The target is a muconolactone isomerase domain-containing protein from Chryseobacterium, possibly just one domain of it: MIKMKTVIANVINDLAKIPNLDELMPKEMARATELVEQGTLKHLFIKDDHMGAVLVLANVNAEEAKKVMESFPMFPHFQEIIYTETEQSF

The starting binder is an antibody Fv with heavy and light variable domains: VH: QVQLVQSGAEVKKPGSSVKVSCKASGYTFSESAIHWVRQAPGQGLEWMGIIILFLDITYYNQRFKGRVTITADESTSTAYMELSSLRSEDTAVYYCARVDTDNPARYYWGQGTLVTVSS VL: DIVMTQTPLSLSVTPGQPASISCRSSQSLLDSDGDTQLHWYLQKPGQSPQLLIYKVSDRVSGVPDRFSGSGSGTDFTLKISRVEAEDVGVYYCMQKLQIEDTFGQGTKLEIK

Computed backbone of the complex, before any changes:
Amino acid sequence: MIKMKTVIANVINDLAKIPNLDELMPKEMARATELVEQGTLKHLFIKDDHMGAVLVLANVNAEEAKKVMESFPMFPHFQEIIYTETEQSF
Amino acid sequence: QVQLVQSGAEVKKPGSSVKVSCKASGYTFSESAIHWVRQAPGQGLEWMGIIILFLDITYYNQRFKGRVTITADESTSTAYMELSSLRSEDTAVYYCARVDTDNPARYYWGQGTLVTVSS
Amino acid sequence: DIVMTQTPLSLSVTPGQPASISCRSSQSLLDSDGDTQLHWYLQKPGQSPQLLIYKVSDRVSGVPDRFSGSGSGTDFTLKISRVEAEDVGVYYCMQKLQIEDTFGQGTKLEIK
């Protein structure tokens, strides 16, 4: 049985540096919600230092994961995204 | 088959609270989100808020100014919407809804719960 | 918040004649993916609202081709080429660009 392919997207992001955060956050949440409802976004972890998040993206390869992350309204403000291809064991 | 079954109609007095339930079946409740939308008699649709179960996040329409609380019980696959400090203009049909996994623009609606607020 | 404004609020149409409903948003509904988050719902009498057209112009499976959507930016139109009795109800445009979904006021379509 083929296990679920996942990509971990580790985002480095400083919300304090984002102009018009109040306008962007509702749009960011709409995109995140859409990805949850589609089954693409399985986990979202907010970092303890509040300098970003870790996203678990399901059923995507590395190139598809990059497109998903580029679809976020805040993408131009992300300082860095580190992608790790994984296979969910459990 | 995806189903959302809501609690029955309620008659409430101004200043009280109402809690409407929405029991989900036919899908994995913990991996979804539940929206709440109301419709006053003869009026349009008003989005109230969402609970995103997988992320444990709620988001509310600011118009309700903290009067709305959305919760869920994963063990019973049931979402709840509580509206406090009721006013006569809160008389409406309250819907819970989930989004289609294949088309996120499509809502699947509960049957609606009429809440009547009268003095 | 994104305000959605529909015109007209009421239509009375002779069967077989066309109908046109306009929707204007207070800001562009183009998302970062290049999709426009403008959708049309129909609420028939006694029913919950049902999706008719999504992303401006895409018909839901089973929706007759006499329904068409168009527009871009902030200006959108729903057209019914030949109105039938089953088309009676209230039409809503709706945006999903931001988390707080907002609906137009609704356009009530009646047969005269």

Numbering runs sequentially along each chain. Binder residues are marked heavy or light, and unmarked residues belong to the target. Structures are computed and binding effects are predicted from them, with nothing measured.

The site centres on the target's helical stretch from P26 to Q38, flanked by the strand K42 to L44 and a patch around S71. The heavy chain covers T33, V36, E37 and the strand, while the light chain meets P26, K27, A30, R31 and S71. Both reach M29. Each variant is built on the best design so far, the parent sequence, and compared with it.

Light I99V shortens a CDR-L3 residue that rests on M29 and A30 and shares a backbone hydrogen bond with P26. The modelled interface deteriorates, and the mutation is dropped. The variant cannot be placed reliably, so it is only an inference that isoleucine's extra carbon helps fill this nonpolar patch.

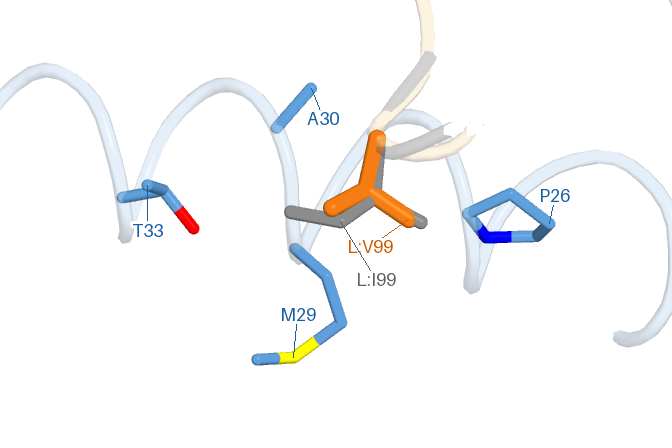
Light I99V beside P26, M29, A30 and T33, with the old side chain gray, the new one orange and target residues blue. Throughout, dashed lines are the polar contacts of just the one model drawn; the text counts only contacts that most of the models share.

Light Q98W replaces the neighbouring glutamine, which lies against P26 and K27. Again the modelled interface deteriorates, and glutamine stays. No dependable pose emerges, though the rigid indole may be hard to accommodate here.

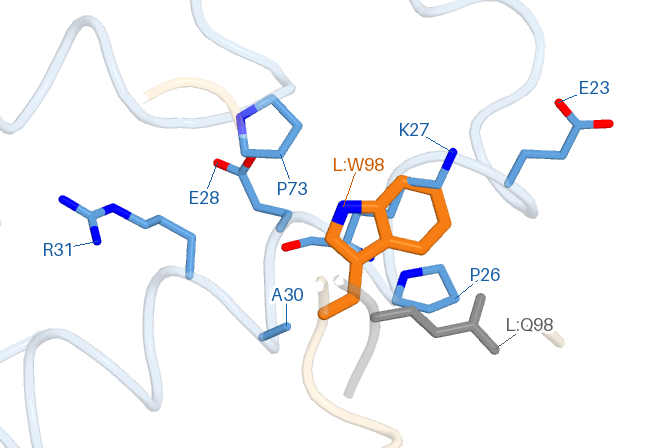
Light Q98W laid onto the parent's pose, near E23, P26, K27 and R31.

Heavy F54Q changes a CDR-H2 ring that contacts K42 and H43. The modelled interface improves greatly, and this becomes the parent sequence. Glutamine touches V36 and K42 and hydrogen-bonds to the K42 backbone. Heavy L55 gains L41, and heavy Y59 takes over M29 from heavy I57. The amide probably suits the strand because it can satisfy a backbone polar group, which phenylalanine cannot.

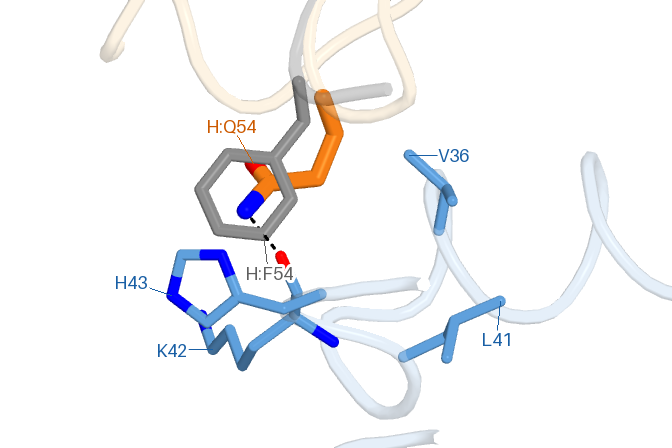
Heavy F54Q with V36, L41, K42 and H43.

Heavy Q54E turns that amide, bonded to the K42 backbone, into a carboxylate. The modelled interface is essentially unchanged, so glutamine remains. Glutamate still touches V36 and K42 but lacks the hydrogen bond. Attraction to the lysine may compensate, or polarity and shape may matter more than that particular bond.

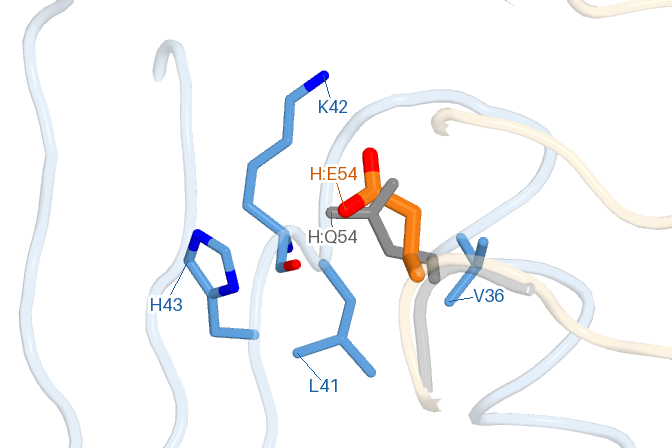
Heavy Q54E with V36, L41, K42 and H43.

Heavy I52T/light L97Q puts polar side chains in place of an isoleucine on T33 and V36 and a leucine on K27. The modelled interface holds level, and neither mutation is kept. Heavy T52 only grazes T33, while light Q97 maintains contact with K27. Heavy Q54 loses its packing against K42, but heavy L55 reaches A32 and heavy I57 regains M29, perhaps balancing the losses.

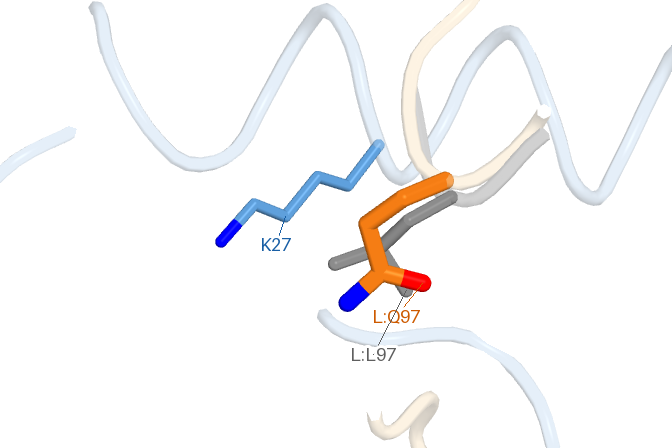
Light L97Q beside K27.

Heavy A33I/light L97F enlarges the residues touching E37 and K27, respectively. The modelled interface deteriorates, leaving the parent sequence in place. Heavy I33 spans T33, V36 and E37, and light F97 stays on K27. However, the pose shifts, breaking the salt bridge from heavy E31 to K42 and separating heavy Y59 from M29 and heavy T101 from Q38. Added bulk at either position may displace the Fv.

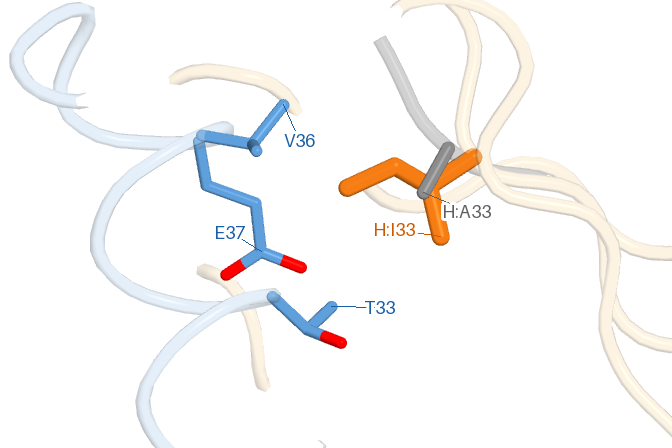
Heavy A33I with T33, V36 and E37.

Heavy I52H/light I99F substitutes rings for two isoleucines, the first on T33 and V36, the second on P26, M29 and A30. The modelled interface deteriorates sharply, and the pair is discarded. With no trustworthy pose, contacts cannot show which mutation is responsible. Flat rings may fit this helix less well than aliphatic side chains.

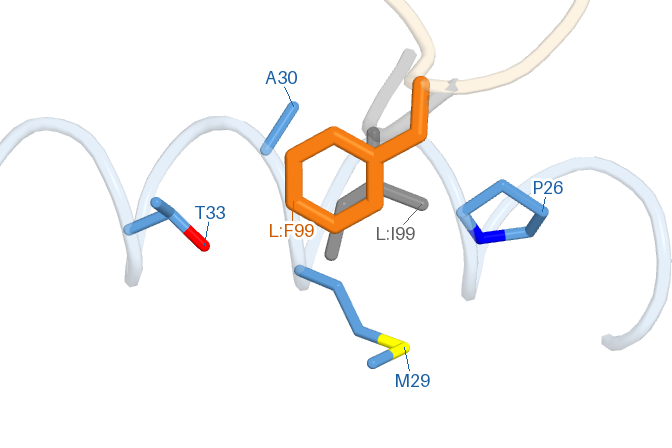
Light I99F laid onto the parent's pose, with P26, M29, A30 and T33.

Heavy I52L/light D33A reshapes the side chain on T33 and V36 and removes a CDR-L1 aspartate that pairs with R31 and touches S71. The modelled interface improves, and both mutations enter the parent sequence. Heavy L52 keeps the same partners, while light A33 merely brushes S71. Heavy A33 trades packing on E37 for a hydrogen bond through its own backbone, heavy L55 gains A32, and heavy I57 gains M29. The salt bridges to R31 and K42 disappear, as does heavy Q54's packing against K42. Better seating along the helix may outweigh these losses, but neither mutation can be credited alone.

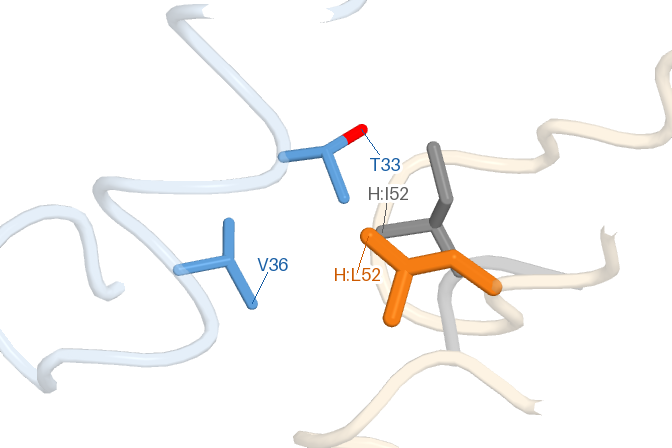
Heavy I52L with T33 and V36.

Light L97I/I99A alters the leucine on K27 and truncates the isoleucine now on P26 and M29. The modelled interface deteriorates, so both are dropped. Light I97 barely reaches K27 and A30, and light A99 holds P26, backbone bond included, but loses M29. Other contacts rearrange, with heavy E31 and heavy H35 recovering K42 and E37. Together with the valine result, this suggests that light 99 needs enough aliphatic length, although light L97I may contribute.

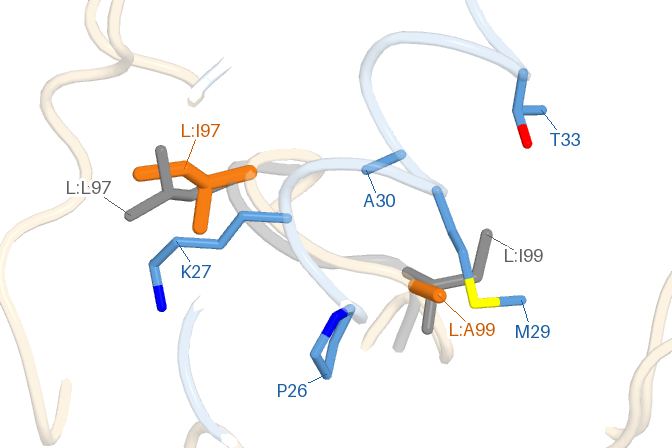
Light L97I/I99A with P26, K27, M29, A30 and T33.

Heavy E31I/H35K changes two CDR-H1 residues. In the parent sequence, the glutamate only skims V36, E37 and K42, and the histidine has no stable partner. The modelled interface fares about the same, and the pair is not retained. The Fv adopts a different pose, with heavy I31 faintly touching P26 and heavy K35 grazing D22, so the tie says little about tolerance in the original arrangement.

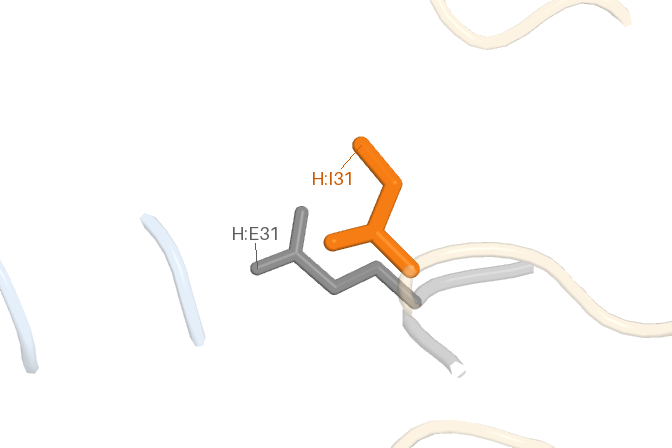
Heavy E31I with the parent laid onto the new pose, and no target residue close enough to draw.

Heavy I57M/Y107V replaces a CDR-H2 isoleucine on M29 and a CDR-H3 tyrosine with no persistent target contact. The modelled interface improves, making this the parent sequence. Heavy M57 lies against L44, while heavy V107 still lacks a steady partner. Heavy E31 again bridges to K42, heavy H35 bonds to E37, and heavy Q54 packs against K42 instead of V36. Heavy A33 gives up its backbone bond, and heavy L55 leaves A32. Flexible methionine plausibly suits the nonpolar surface at L44, though an indirect effect of heavy Y107V is also possible.

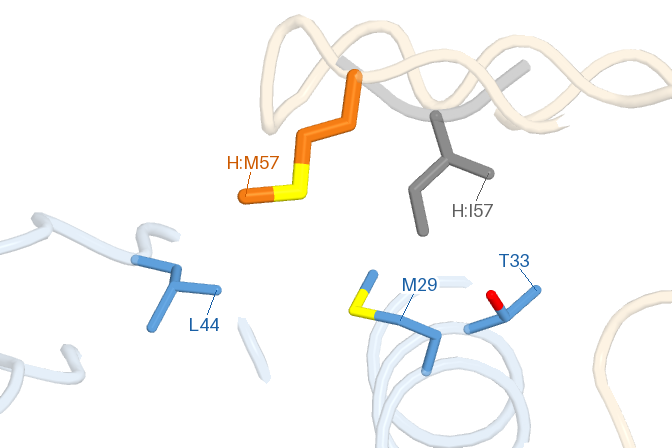
Heavy I57M with M29, T33 and L44.

Heavy P104Q/light Q98Y exchanges a proline on Q38 and the glutamine on P26 and K27. There is little net change in the modelled interface, and the parent sequence stands. Light Y98 keeps those partners and adds a hydrogen bond to E23, so an aromatic ring can fit here. Heavy Q104 disengages, although heavy T101 forms a backbone bond with E37 and heavy D102 picks up Q38. Losing the contacts of heavy L55 with H43 and heavy M57 with L44 may cancel the gains.

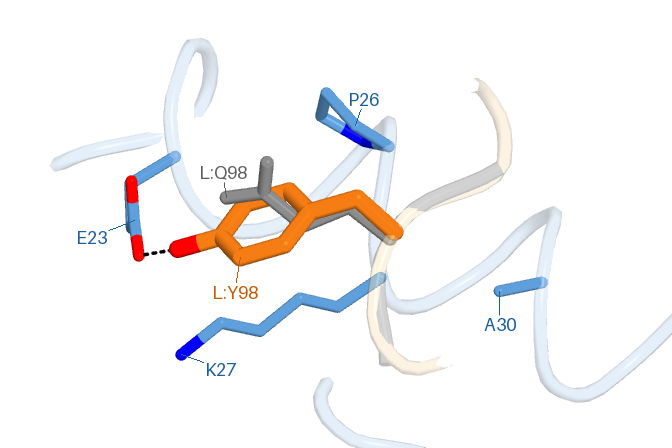
Light Q98Y with E23, P26, K27 and A30.

Light Q37R puts a positive charge where a CDR-L1 glutamine hydrogen-bonds to E34. The modelled interface deteriorates, and glutamine is retained. Arginine forms a salt bridge with E34, but light S32 loses P73. Since light K55 already pairs with E34, another cation may add little while its length disturbs the loop.

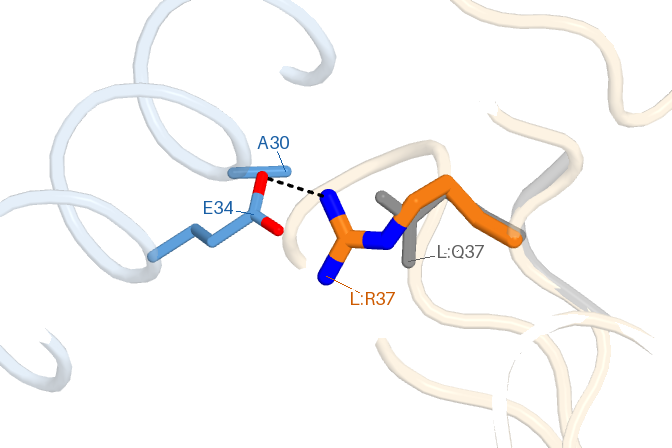
Light Q37R with A30 and E34.

Heavy A33Y/light L97D swaps the alanine on E37 for a large ring and the leucine on K27 for an acid. The modelled interface deteriorates severely, and neither is carried forward. The pose is different, with heavy Y33 on D22, M25 and P26, and light D97 just reaching K17, I18 and P19. As with isoleucine, crowding at heavy 33 is plausible, but both variants also change light 97.

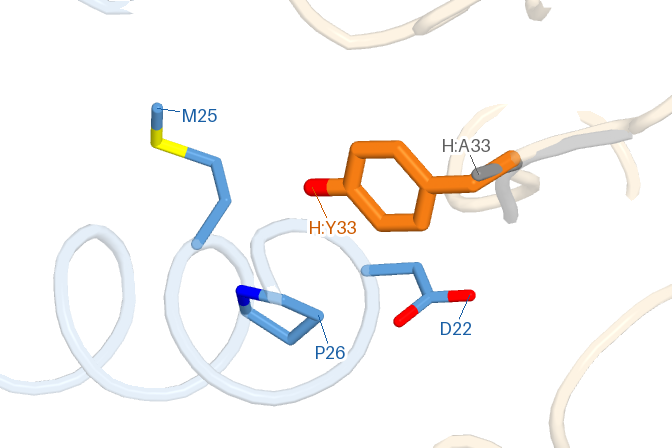
Heavy A33Y near D22, M25 and P26, with the parent laid onto the new pose.

Light A33S/Q98E changes an alanine at the fringe of R31 and S71 and the glutamine on P26 and K27. The modelled interface stays comparable, so the parent sequence is kept. Light S33 remains peripheral, light E98 adds a salt bridge to K27, and light I99 gains T33. The cost of taking water away from the charges may offset their attraction.

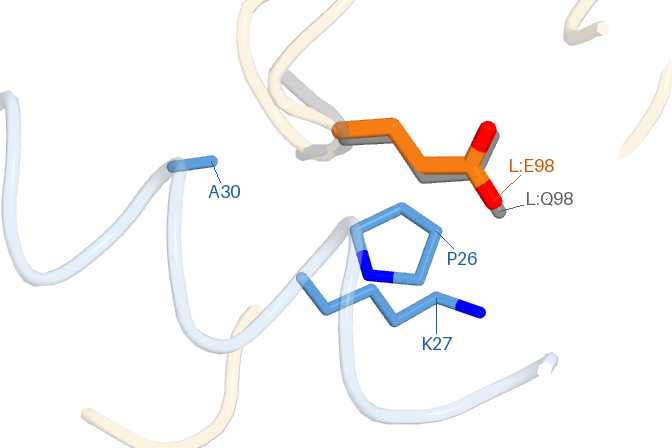
Light Q98E with P26, K27 and A30.

Light S32R lengthens a residue that bonds to the S71 backbone and touches P73. The modelled interface neither improves nor deteriorates appreciably, and serine stays. Arginine bonds to the backbones of E70 and F72 and lies along S71, P73 and P76. The wider contact may only repay the cost of immobilising a long side chain.

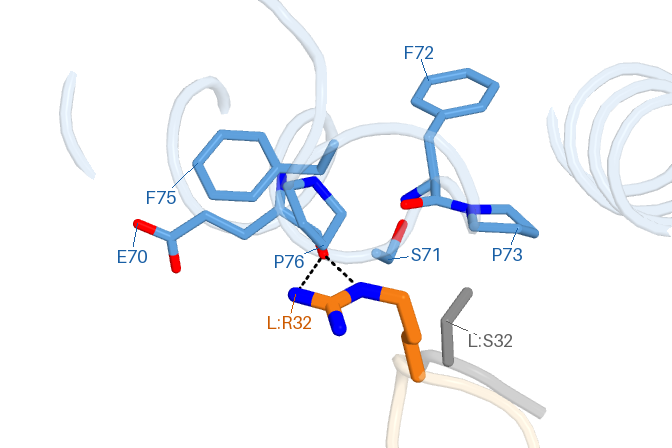
Light S32R with E70, S71, F72, P73 and P76.

Heavy L52Y/light K55R replaces the leucine on T33 and the CDR-L2 lysine paired with E34. The modelled interface deteriorates greatly, and the variant is set aside. In a different pose, heavy Y52 meets D22 and light R55 scarcely touches E23. A ring may not fit at heavy 52, as the histidine variant also suggests, but neither ring is tested alone.

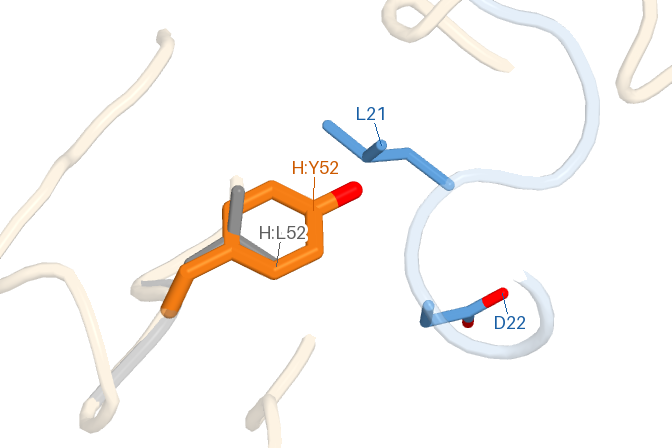
Heavy L52Y near L21 and D22, with the parent laid onto the new pose.

The best design carries heavy I52L/F54Q/I57M/Y107V and light D33A. Its interface is confidently modelled, and its predicted binding is far better than that of the start.

Its sequence is: VH: QVQLVQSGAEVKKPGSSVKVSCKASGYTFSESAIHWVRQAPGQGLEWMGIILLQLDMTYYNQRFKGRVTITADESTSTAYMELSSLRSEDTAVYYCARVDTDNPARVYWGQGTLVTVSS VL: DIVMTQTPLSLSVTPGQPASISCRSSQSLLDSAGDTQLHWYLQKPGQSPQLLIYKVSDRVSGVPDRFSGSGSGTDFTLKISRVEAEDVGVYYCMQKLQIEDTFGQGTKLEIK

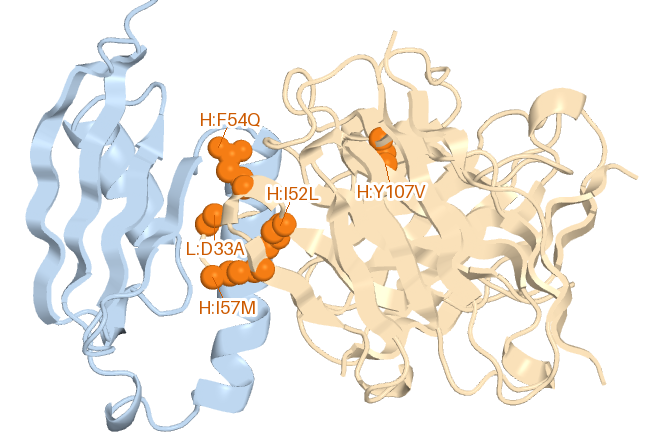
The final complex, with the target pale blue, the binder pale orange and side chains that differ from the start as orange spheres.

Against this target, the predictions favor aliphatic packing along the helix and strand, supported by polar contacts. Light 99 does best as isoleucine, covering P26, M29 and A30 while its backbone bonds to P26. Leucine at heavy 52 meets T33, and leucine at heavy 55 and methionine at heavy 57 cover the patch around L44. The clearest single preference is for glutamine or glutamate over phenylalanine at heavy 54, beside K42. In the favored model, heavy E31 pairs with K42, a small heavy A33 and hydrogen-bonding heavy H35 meet E37, and light Q37 and light K55 engage E34.

The predictions disfavor shortening light 99, tryptophan at light 98 and arginine at light 37. On the weaker evidence of paired mutations, they also disfavor bulk at heavy 33 and rings at heavy 52 or light 99. Extra salt bridges or hydrogen bonds around K27 and S71 bring no clear predicted gain, so preserving the fit along the helix and strand appears to matter more.